# Side-chain requirements of a minibinder against a Streptomyces peptidase M41 domain

The site on this Streptomyces peptidase M41 domain-containing protein poses a mixed chemical problem. A strand edge offers backbone hydrogen bonds, while the neighbouring helices place histidines and charged groups among hydrophobic side chains. A binder must cover the nonpolar surface without leaving buried polar groups unpaired. All structures and outcomes described here are computed, by evaluating predicted interfaces, rather than measured.

Target sequence: MYELDHHTPYRHARYQFTPLPLIQRGLAYHEAGHVVLGQLVGFTCERVRIHTITRDGVTGWTGTTTWARSFGTYLDIAVVCGASGQAADLHQLAESGRLTPETAHLAEADHDKQMALNILTAEIVPVTETGPAPEGGLAWDHVLATAQQRVDREWDRITAVAEALLAAPDFTLTGTQAAQIAGITA

Starting minibinder: MKTFAEQIREIKEEMLASPEPGRLSATKTWDNGSEFTVTWVKEEVNGIPIVYITIKSEFFVAN

The predicted pose of the binder on its target:
């Protein structure tokens, strides 16, 4: 078990000079990665959206995926919850010719990773960050590689959901709408 | 003070022990404003009790 309460030392710097459409696109693909990969392994999505929020007097954008039911292997939980959003965001940056060391940093999703690690710790599933998986556990490098492979395989579905989310009223899709758009049967 | 992982484990154990359907949640907010909620749920499906996890994540980006 290890302490997972880390915070971003540069709270507002990640997107400070990034144009709003690129922020929205990154969030939409991030959330579409969660939704598509999750629904393909049997998670039930309630809703996916991107929207503004205000915290401590600062207004910014956020993405939210709400699961009604998350049922799967620990690898599936780690991939879907911890790695899929970042993987999808990186993939769209690469596909559009915008992937650089700077933009790769903007796609970082340490809080997704920390969420997954907290769940795995609670389930007494050991995780190595690098190197081979411990017995009965996971290697985070393998989680990331698996997320990338699944994002690559499902890219047309992820694109369809992300673009629909960007076009949707209030940037919101129900889980049923997202599944239909992605061609995933319930 | 309990860690987030300890809170998640406690609500799971409480749901497993519960004789009734229900749900319990633990929420963590990070300094950048990101917020995660883990909920353990007990319900019956075709007369069989199941216990499972649901997750909500909120990813704060300042602009």
């Amino acid at each position: 078990m290890y302490e997972l309460d880390h915070h971003t030392p540069y709270r507002h710097a990640r997107y400070q000079f990034t144009p709003l459409p690129l922020i929205q696109r990154g969030l939409a693909y991030h959330e579409a990665g969660h939704v598509v990969l999750g629904q393909l392994v049997g998670f039930t999505c309630e809703r996916v959206r991107i929207h503004t929020i205000t915290r401590d007097g600062v207004t910014g954008w956020t993405g939210t995926t709400t699961w009604a039911r998350s049922f799967g292997t620990y690898l599936d939980i780690a991939v879907v919850c911890g790695a899929s959003g970042q993987a999808a965001d990186l993939h769209q940056l690469a596909e559009s010719g915008r992937l650089t060391p700077e933009t790769a940093h903007l796609a970082e999703a340490d809080h997704d990773k920390q969420m997954a690690l907290n769940i795995l710790t609670a389930e007494i599933v050991p995780v190595t960050e690098t190197g081979p998986a411990p017995e009965g556990g996971l290697a985070w490098d393998h989680v990331l590689a698996t997320a990338q492979q699944r994002v690559d395989r499902e890219w047309d579905r992820i694109t369809a959901v992300a673009e629909a989310l960007l076009a949707a009223p209030d940037f919101t899709l129900t889980g049923t709408q997202a599944a239909q758009i992605a061609g995933i049967t319930a | 003070m309990k860690t987030f992982a300890e809170q998640i484990r406690e609500i799971k154990e409480e749901m497993l022990a519960s004789p009734e359907p229900g749900r319990l949640s633990a929420t963590k907010t990070w300094d950048n404003g990101s917020e995660f909620t883990v909920t353990w749920v007990k319900e019956e499906v075709n007369g069989i009790p199941i216990v499972y996890i649901t997750i909500k994540s909120e990813f704060f980006v300042a602009n």

Initially, the binder's third strand pairs with the target's strand edge, and its helix rests against the target segment from Asn118 to Ile124. Each trial makes one or more swaps in the parent, the best binder so far.

## 1. p.Lys12Asn

Within the binder, p.Lys12Asn decreases predicted affinity for the target. Lys12, on the binder helix, forms a salt bridge with target Glu123, which the shorter, neutral asparagine cannot do. That may explain the loss, although the variant cannot be placed reliably.

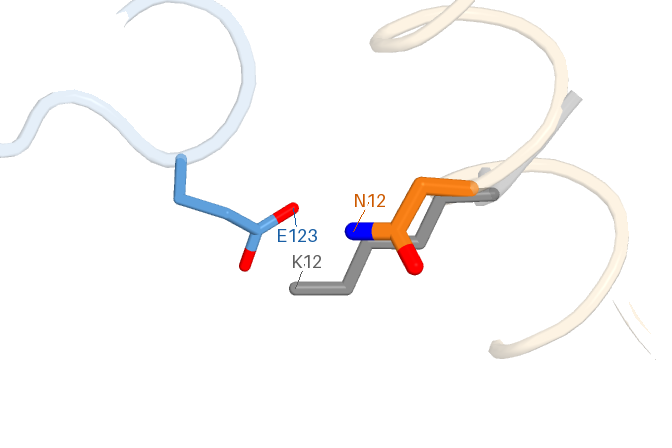
The p.Lys12Asn variant overlaid on the parent's pose near target Glu123, with the old side chain gray, the new one orange and the target residue blue. The close-ups each come from a single predicted structure, whose polar contacts are dashed; the text follows the consensus of the predictions, so the two can differ.

## 2. p.Lys28His

The complex bearing p.Lys28His is predicted to be about as tight as the parent's. Neither residue at this first-strand position touches the target consistently. Binder Ser57 gains a contact with target Met115 without evident benefit, and the parent is retained.

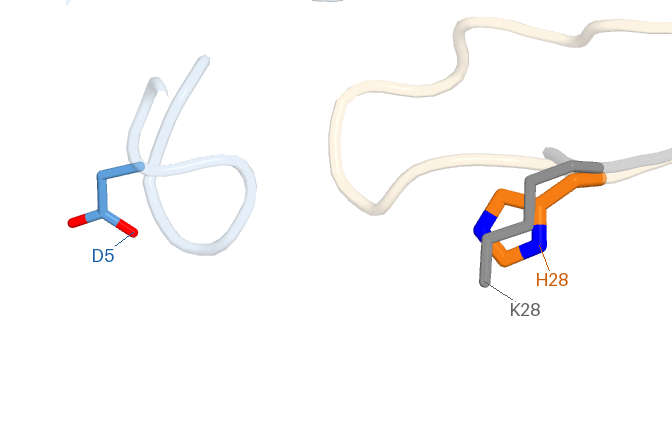
The p.Lys28His swap with target Asp5.

## 3. p.Asp31Ile + p.Gly33Ile + p.Thr54Ser

With p.Asp31Ile + p.Gly33Ile + p.Thr54Ser, modelled binding comes out weaker than for the parent. In the parent, loop residue Asp31 hydrogen-bonds to target His7, the backbone of second-strand Gly33 bonds to target Arg55, and third-strand Thr54 lies against target Trp67 and Ala68. The variant's position is uncertain, and no single swap can be blamed.

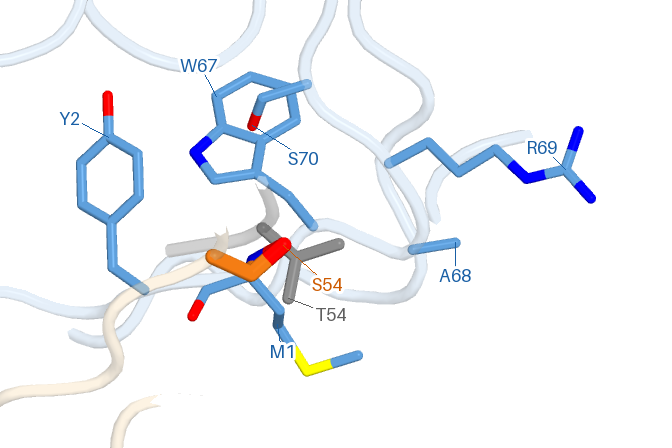
The p.Thr54Ser swap with target Trp67, Ala68, Arg69 and Ser70.

## 4. p.Phe59Asn

The predicted outcome of p.Phe59Asn for target engagement is an improvement. Phe59, on the binder's third strand, rests against target Leu27, His30 and Ala109. Asparagine keeps the backbone bonds to target Thr62 and Gly63 and adds hydrogen bonds to target His30 and His111, suggesting that these histidines prefer a polar partner. Binder Ser57 also gains backbone pairing with target Thr65. This variant becomes the parent.

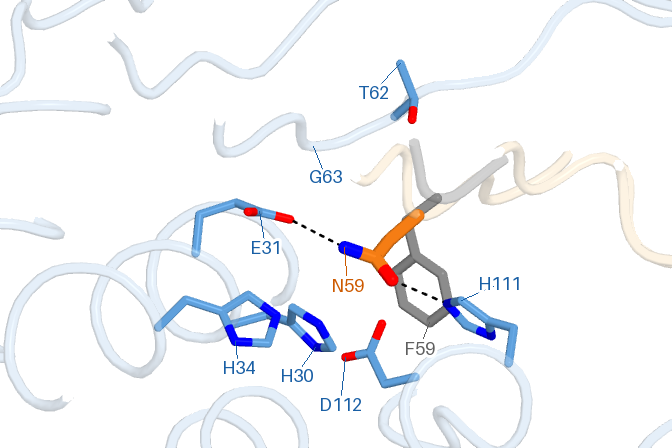
The p.Phe59Asn swap with target His30, Thr62, Gly63 and His111.

## 5. p.Glu58Lys

The p.Glu58Lys swap greatly decreases the binder's predicted affinity. Third-strand Glu58 forms a salt bridge with target Arg55 and touches target Thr64. No dependable complex emerges for the variant, plausibly because lysine turns that attraction into repulsion.

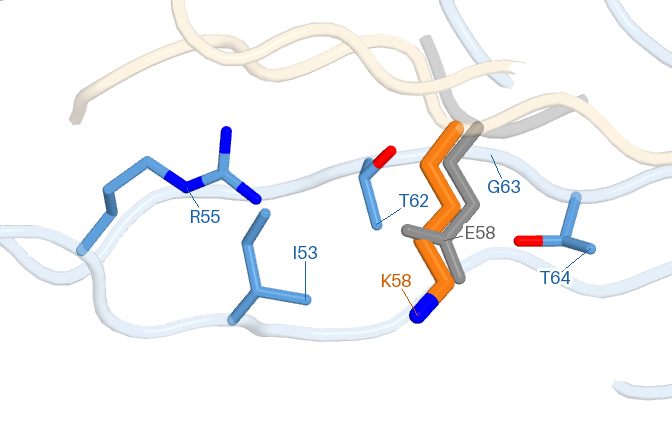
The p.Glu58Lys swap with target Arg55 and Thr64.

## 6. p.Ala62Ser

The modelled complex bearing p.Ala62Ser is likely no tighter or looser than the parent's. Both residues, late in the third strand, only graze target Tyr15 and the stretch from Val58 to Gly60, so the hydroxyl apparently adds little. The salt bridge from binder Glu43 to target Arg69 disappears without net cost. The swap is not kept.

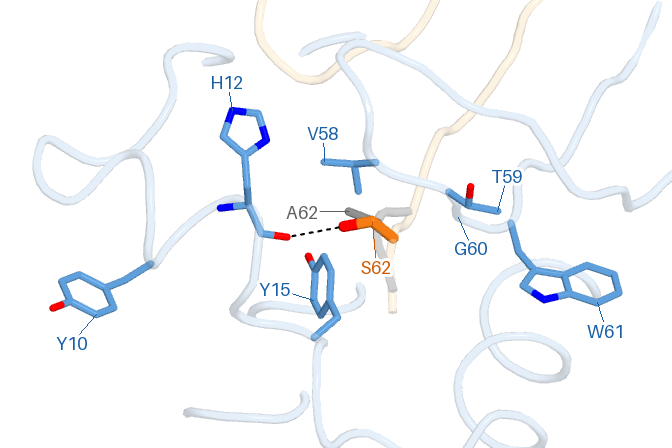
The p.Ala62Ser swap with target Tyr15, Val58, Thr59 and Gly60.

## 7. p.Ala5Gly

With p.Ala5Gly, computed binding is far weaker than for the parent. Ala5, on the binder helix, nestles against target Asn118 and Thr121, and its backbone hydrogen-bonds to the former. Glycine removes the methyl group and tends to destabilize helices. Either effect could contribute, but the variant's placement is unresolved.

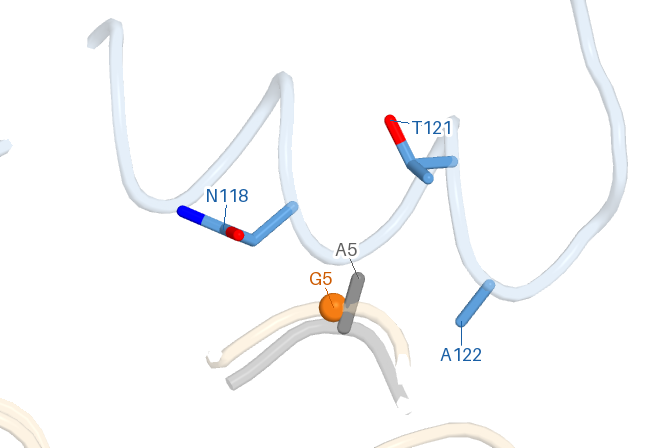
The p.Ala5Gly swap with target Asn118, Thr121 and Ala122.

## 8. p.Glu35Gln + p.Phe36Ile + p.Glu58Asn

The expected result of p.Glu35Gln + p.Phe36Ile + p.Glu58Asn is a large loss of engagement. On the parent's second strand, Glu35 skims target Arg55 and Phe36 covers target His111 and Met115. Neutralizing binder Glu58 precludes its salt bridge to target Arg55, a possible cause consistent with trial 5. The swaps are not separated, however, and the new contacts are unknown.

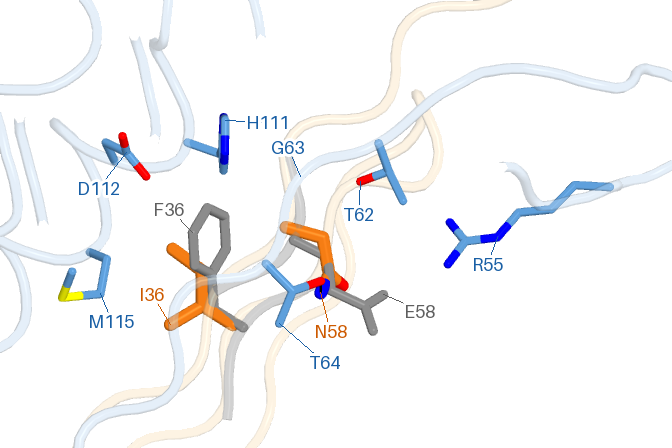
The p.Glu58Asn + p.Phe36Ile swaps with target Arg55, Thr64, His111 and Met115.

## 9. p.Phe4Gln + p.Lys12Arg + p.Phe60Trp

Together, p.Phe4Gln + p.Lys12Arg + p.Phe60Trp sharply decrease predicted affinity. The parent's helical Phe4 and Lys12 meet target Asn118 and Glu123 respectively, while third-strand Phe60 lies on target Ile53 and Gly60. Arginine preserves charge, but glutamine removes an aromatic ring and tryptophan needs more room. Without a trustworthy model of the complex, the cause remains open.

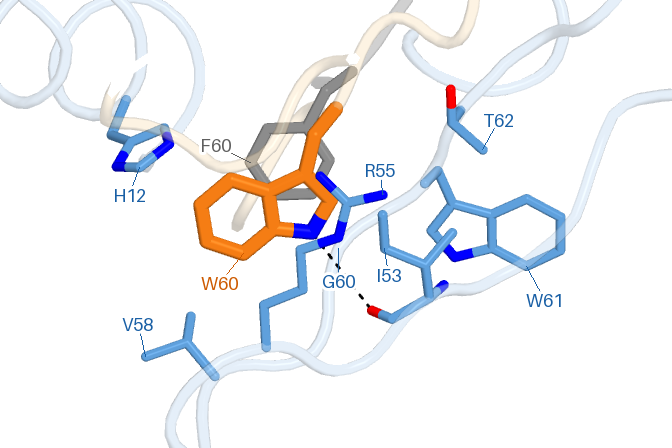
The p.Phe60Trp swap with target Ile53, Arg55, Val58 and Gly60.

## 10. p.Phe36Trp + p.Ser57Leu + p.Asn63Ile

The complex bearing p.Phe36Trp + p.Ser57Leu + p.Asn63Ile is predicted to be tighter than the parent's. Third-strand Leu57 keeps serine's backbone pairing with target Thr65 and also reaches target His34, Trp67 and Cys81. The binder's terminal Ile63 adds contact with target Trp61, and Trp36 with target Asp112. Greater hydrophobic burial may explain the gain, though no swap earns individual credit. All three are carried forward.

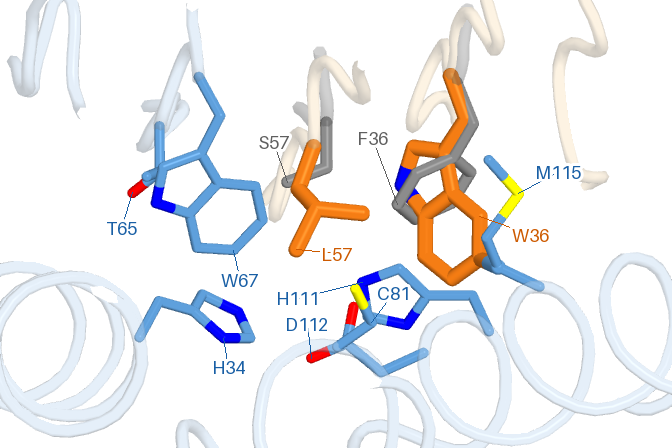
The p.Ser57Leu + p.Phe36Trp swaps with target His34, Trp67, Cys81, His111 and Asp112.

## 11. p.Trp30Phe

With p.Trp30Phe, modelled binding comes out far weaker than for the parent. Both rings, on the binder's first strand, lie against target His111 and Gln114, so the contacts do not explain the loss. The larger indole may simply cover this surface better.

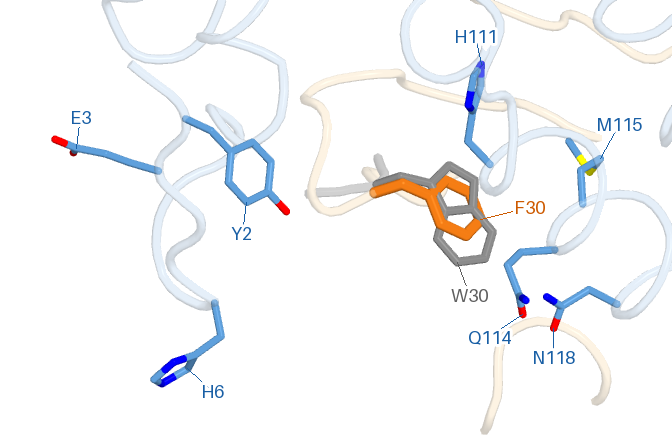
The p.Trp30Phe swap with target His111, Gln114 and Met115.

## 12. p.Ile53Leu + p.Glu58Asp + p.Asn59Ser

For target engagement, p.Ile53Leu + p.Glu58Asp + p.Asn59Ser brings a large predicted loss. Along the binder's third strand, Leu53 retains backbone pairing with target Ser70 and gains contact with target Ile119. Asp58 hydrogen-bonds to target Thr64 but loses the bridge to target Arg55. Ser59 keeps the histidine hydrogen bonds but no longer fits closely against target Leu27 and His30. Shorter reach at binder positions 58 and 59 is a possible, unisolated cause.

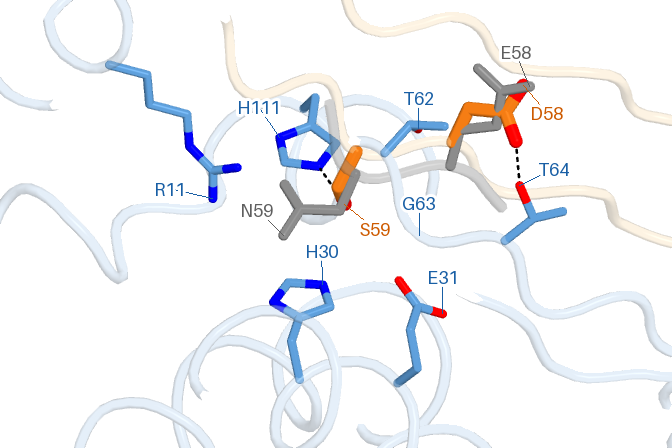
The p.Asn59Ser + p.Glu58Asp swaps with target His30, Thr64 and His111.

## 13. p.Ala5Gln

Within the binder, p.Ala5Gln greatly lowers computed affinity. Alanine in the parent's helix sits against target Asn118, Thr121 and Ala122, whereas the glutamine variant has no reliable binding position. Taken with the glycine result, this suggests a close fit that needs a methyl group and admits little more.

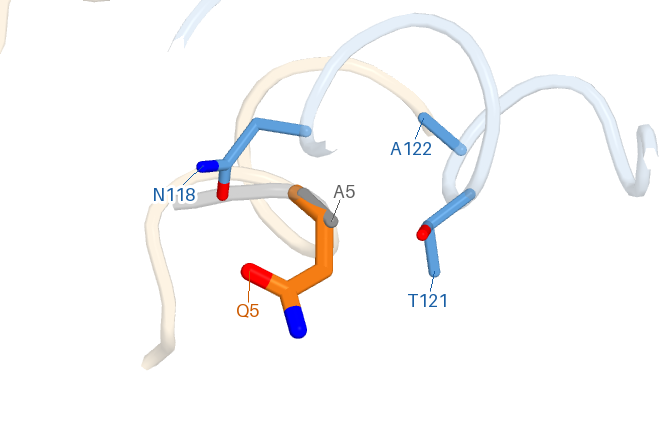
The p.Ala5Gln swap with target Asn118, Thr121 and Ala122.

## 14. p.Asp31Thr

The complex bearing p.Asp31Thr is expected to be far looser than the parent's. Binder Asp31 now only brushes target His6, and the variant cannot be positioned with confidence, so contacts offer no explanation. Aspartate often stabilizes turns, and branched threonine may suit this loop poorly.

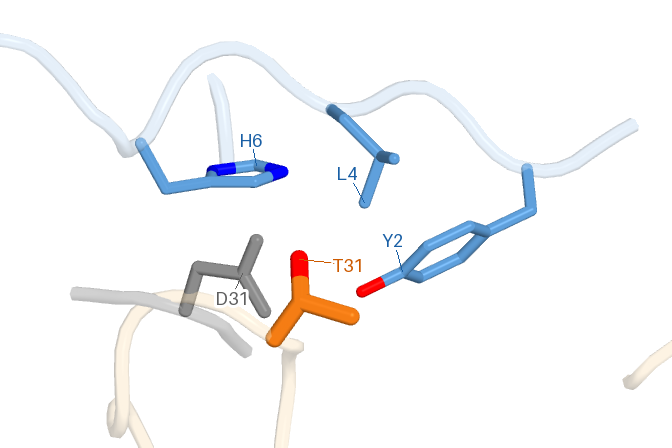
The p.Asp31Thr variant overlaid on the parent's pose, with target Tyr2, Leu4 and His6.

## 15. p.Val61Leu

With p.Val61Leu, predicted binding is much weaker than for the parent. Third-strand Val61 pairs with the backbone of target Trp61 and fits among target Tyr15, Ile23 and Leu27. Leucine is longer and less inclined to form strands, so it may crowd this pocket or disturb the pairing, though its own contacts are uncertain.

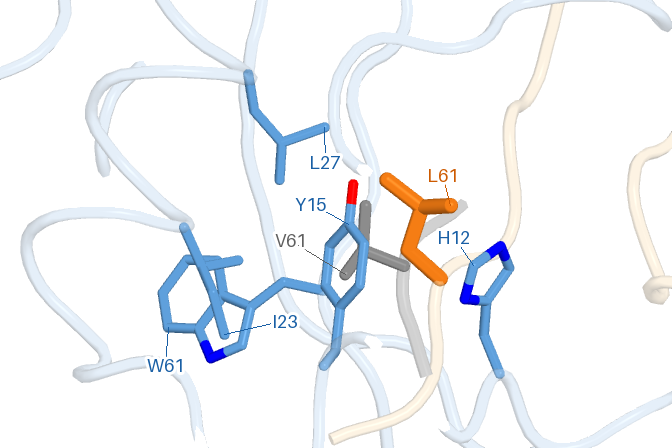
The p.Val61Leu swap with target Tyr15, Ile23, Leu27 and Trp61.

## 16. p.Trp36Asn

The computed outcome of p.Trp36Asn is a large improvement in engagement. Second-strand Trp36 touches target His111, Asp112 and Met115, of which asparagine retains only Met115. However, binder Ser34 gains a hydrogen bond to target His111, and binder Phe60 reaches target Tyr10. Removing bulk may let the surrounding interface settle more favorably. The swap is kept.

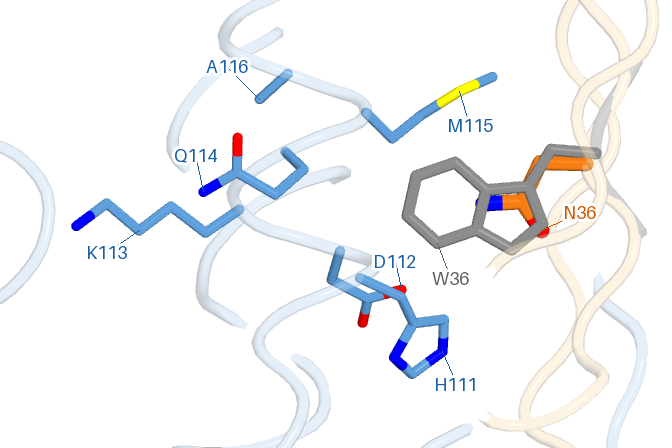
The p.Trp36Asn swap with target His111, Asp112 and Met115.

## What the target wants from a binder

The best design carries p.Phe36Asn + p.Ser57Leu + p.Phe59Asn + p.Asn63Ile relative to the start. Its interface is modelled confidently, and its predicted binding is far better than the starting design's.

Final sequence: MKTFAEQIREIKEEMLASPEPGRLSATKTWDNGSENTVTWVKEEVNGIPIVYITIKLENFVAI

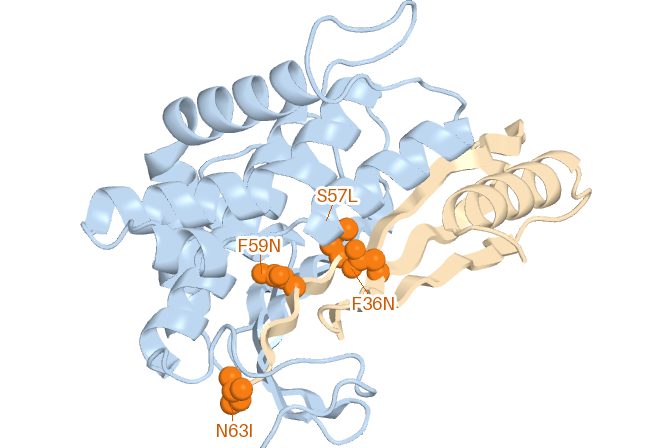
The final complex, with the target pale blue, the binder pale orange and side chains that differ from the start as orange spheres.

The predictions favor a binder strand paired with the target's edge, presenting glutamate at 58 to target Arg55, asparagine at 59 to target His30 and His111, and valine at 61 to the nearby hydrophobic pocket. Leucine at 57 and isoleucine at 63 extend nonpolar contact, although neither is tested alone.

Elsewhere in the binder, they favor alanine at 5, lysine at 12 opposite target Glu123, tryptophan at 30 and aspartate at 31, with asparagine preferred to tryptophan at 36. Positions 28 and 62 tolerate the swaps tried. They argue against phenylalanine at 59, charge reversal at 58, and even conservative size changes at 5, 30 and 61.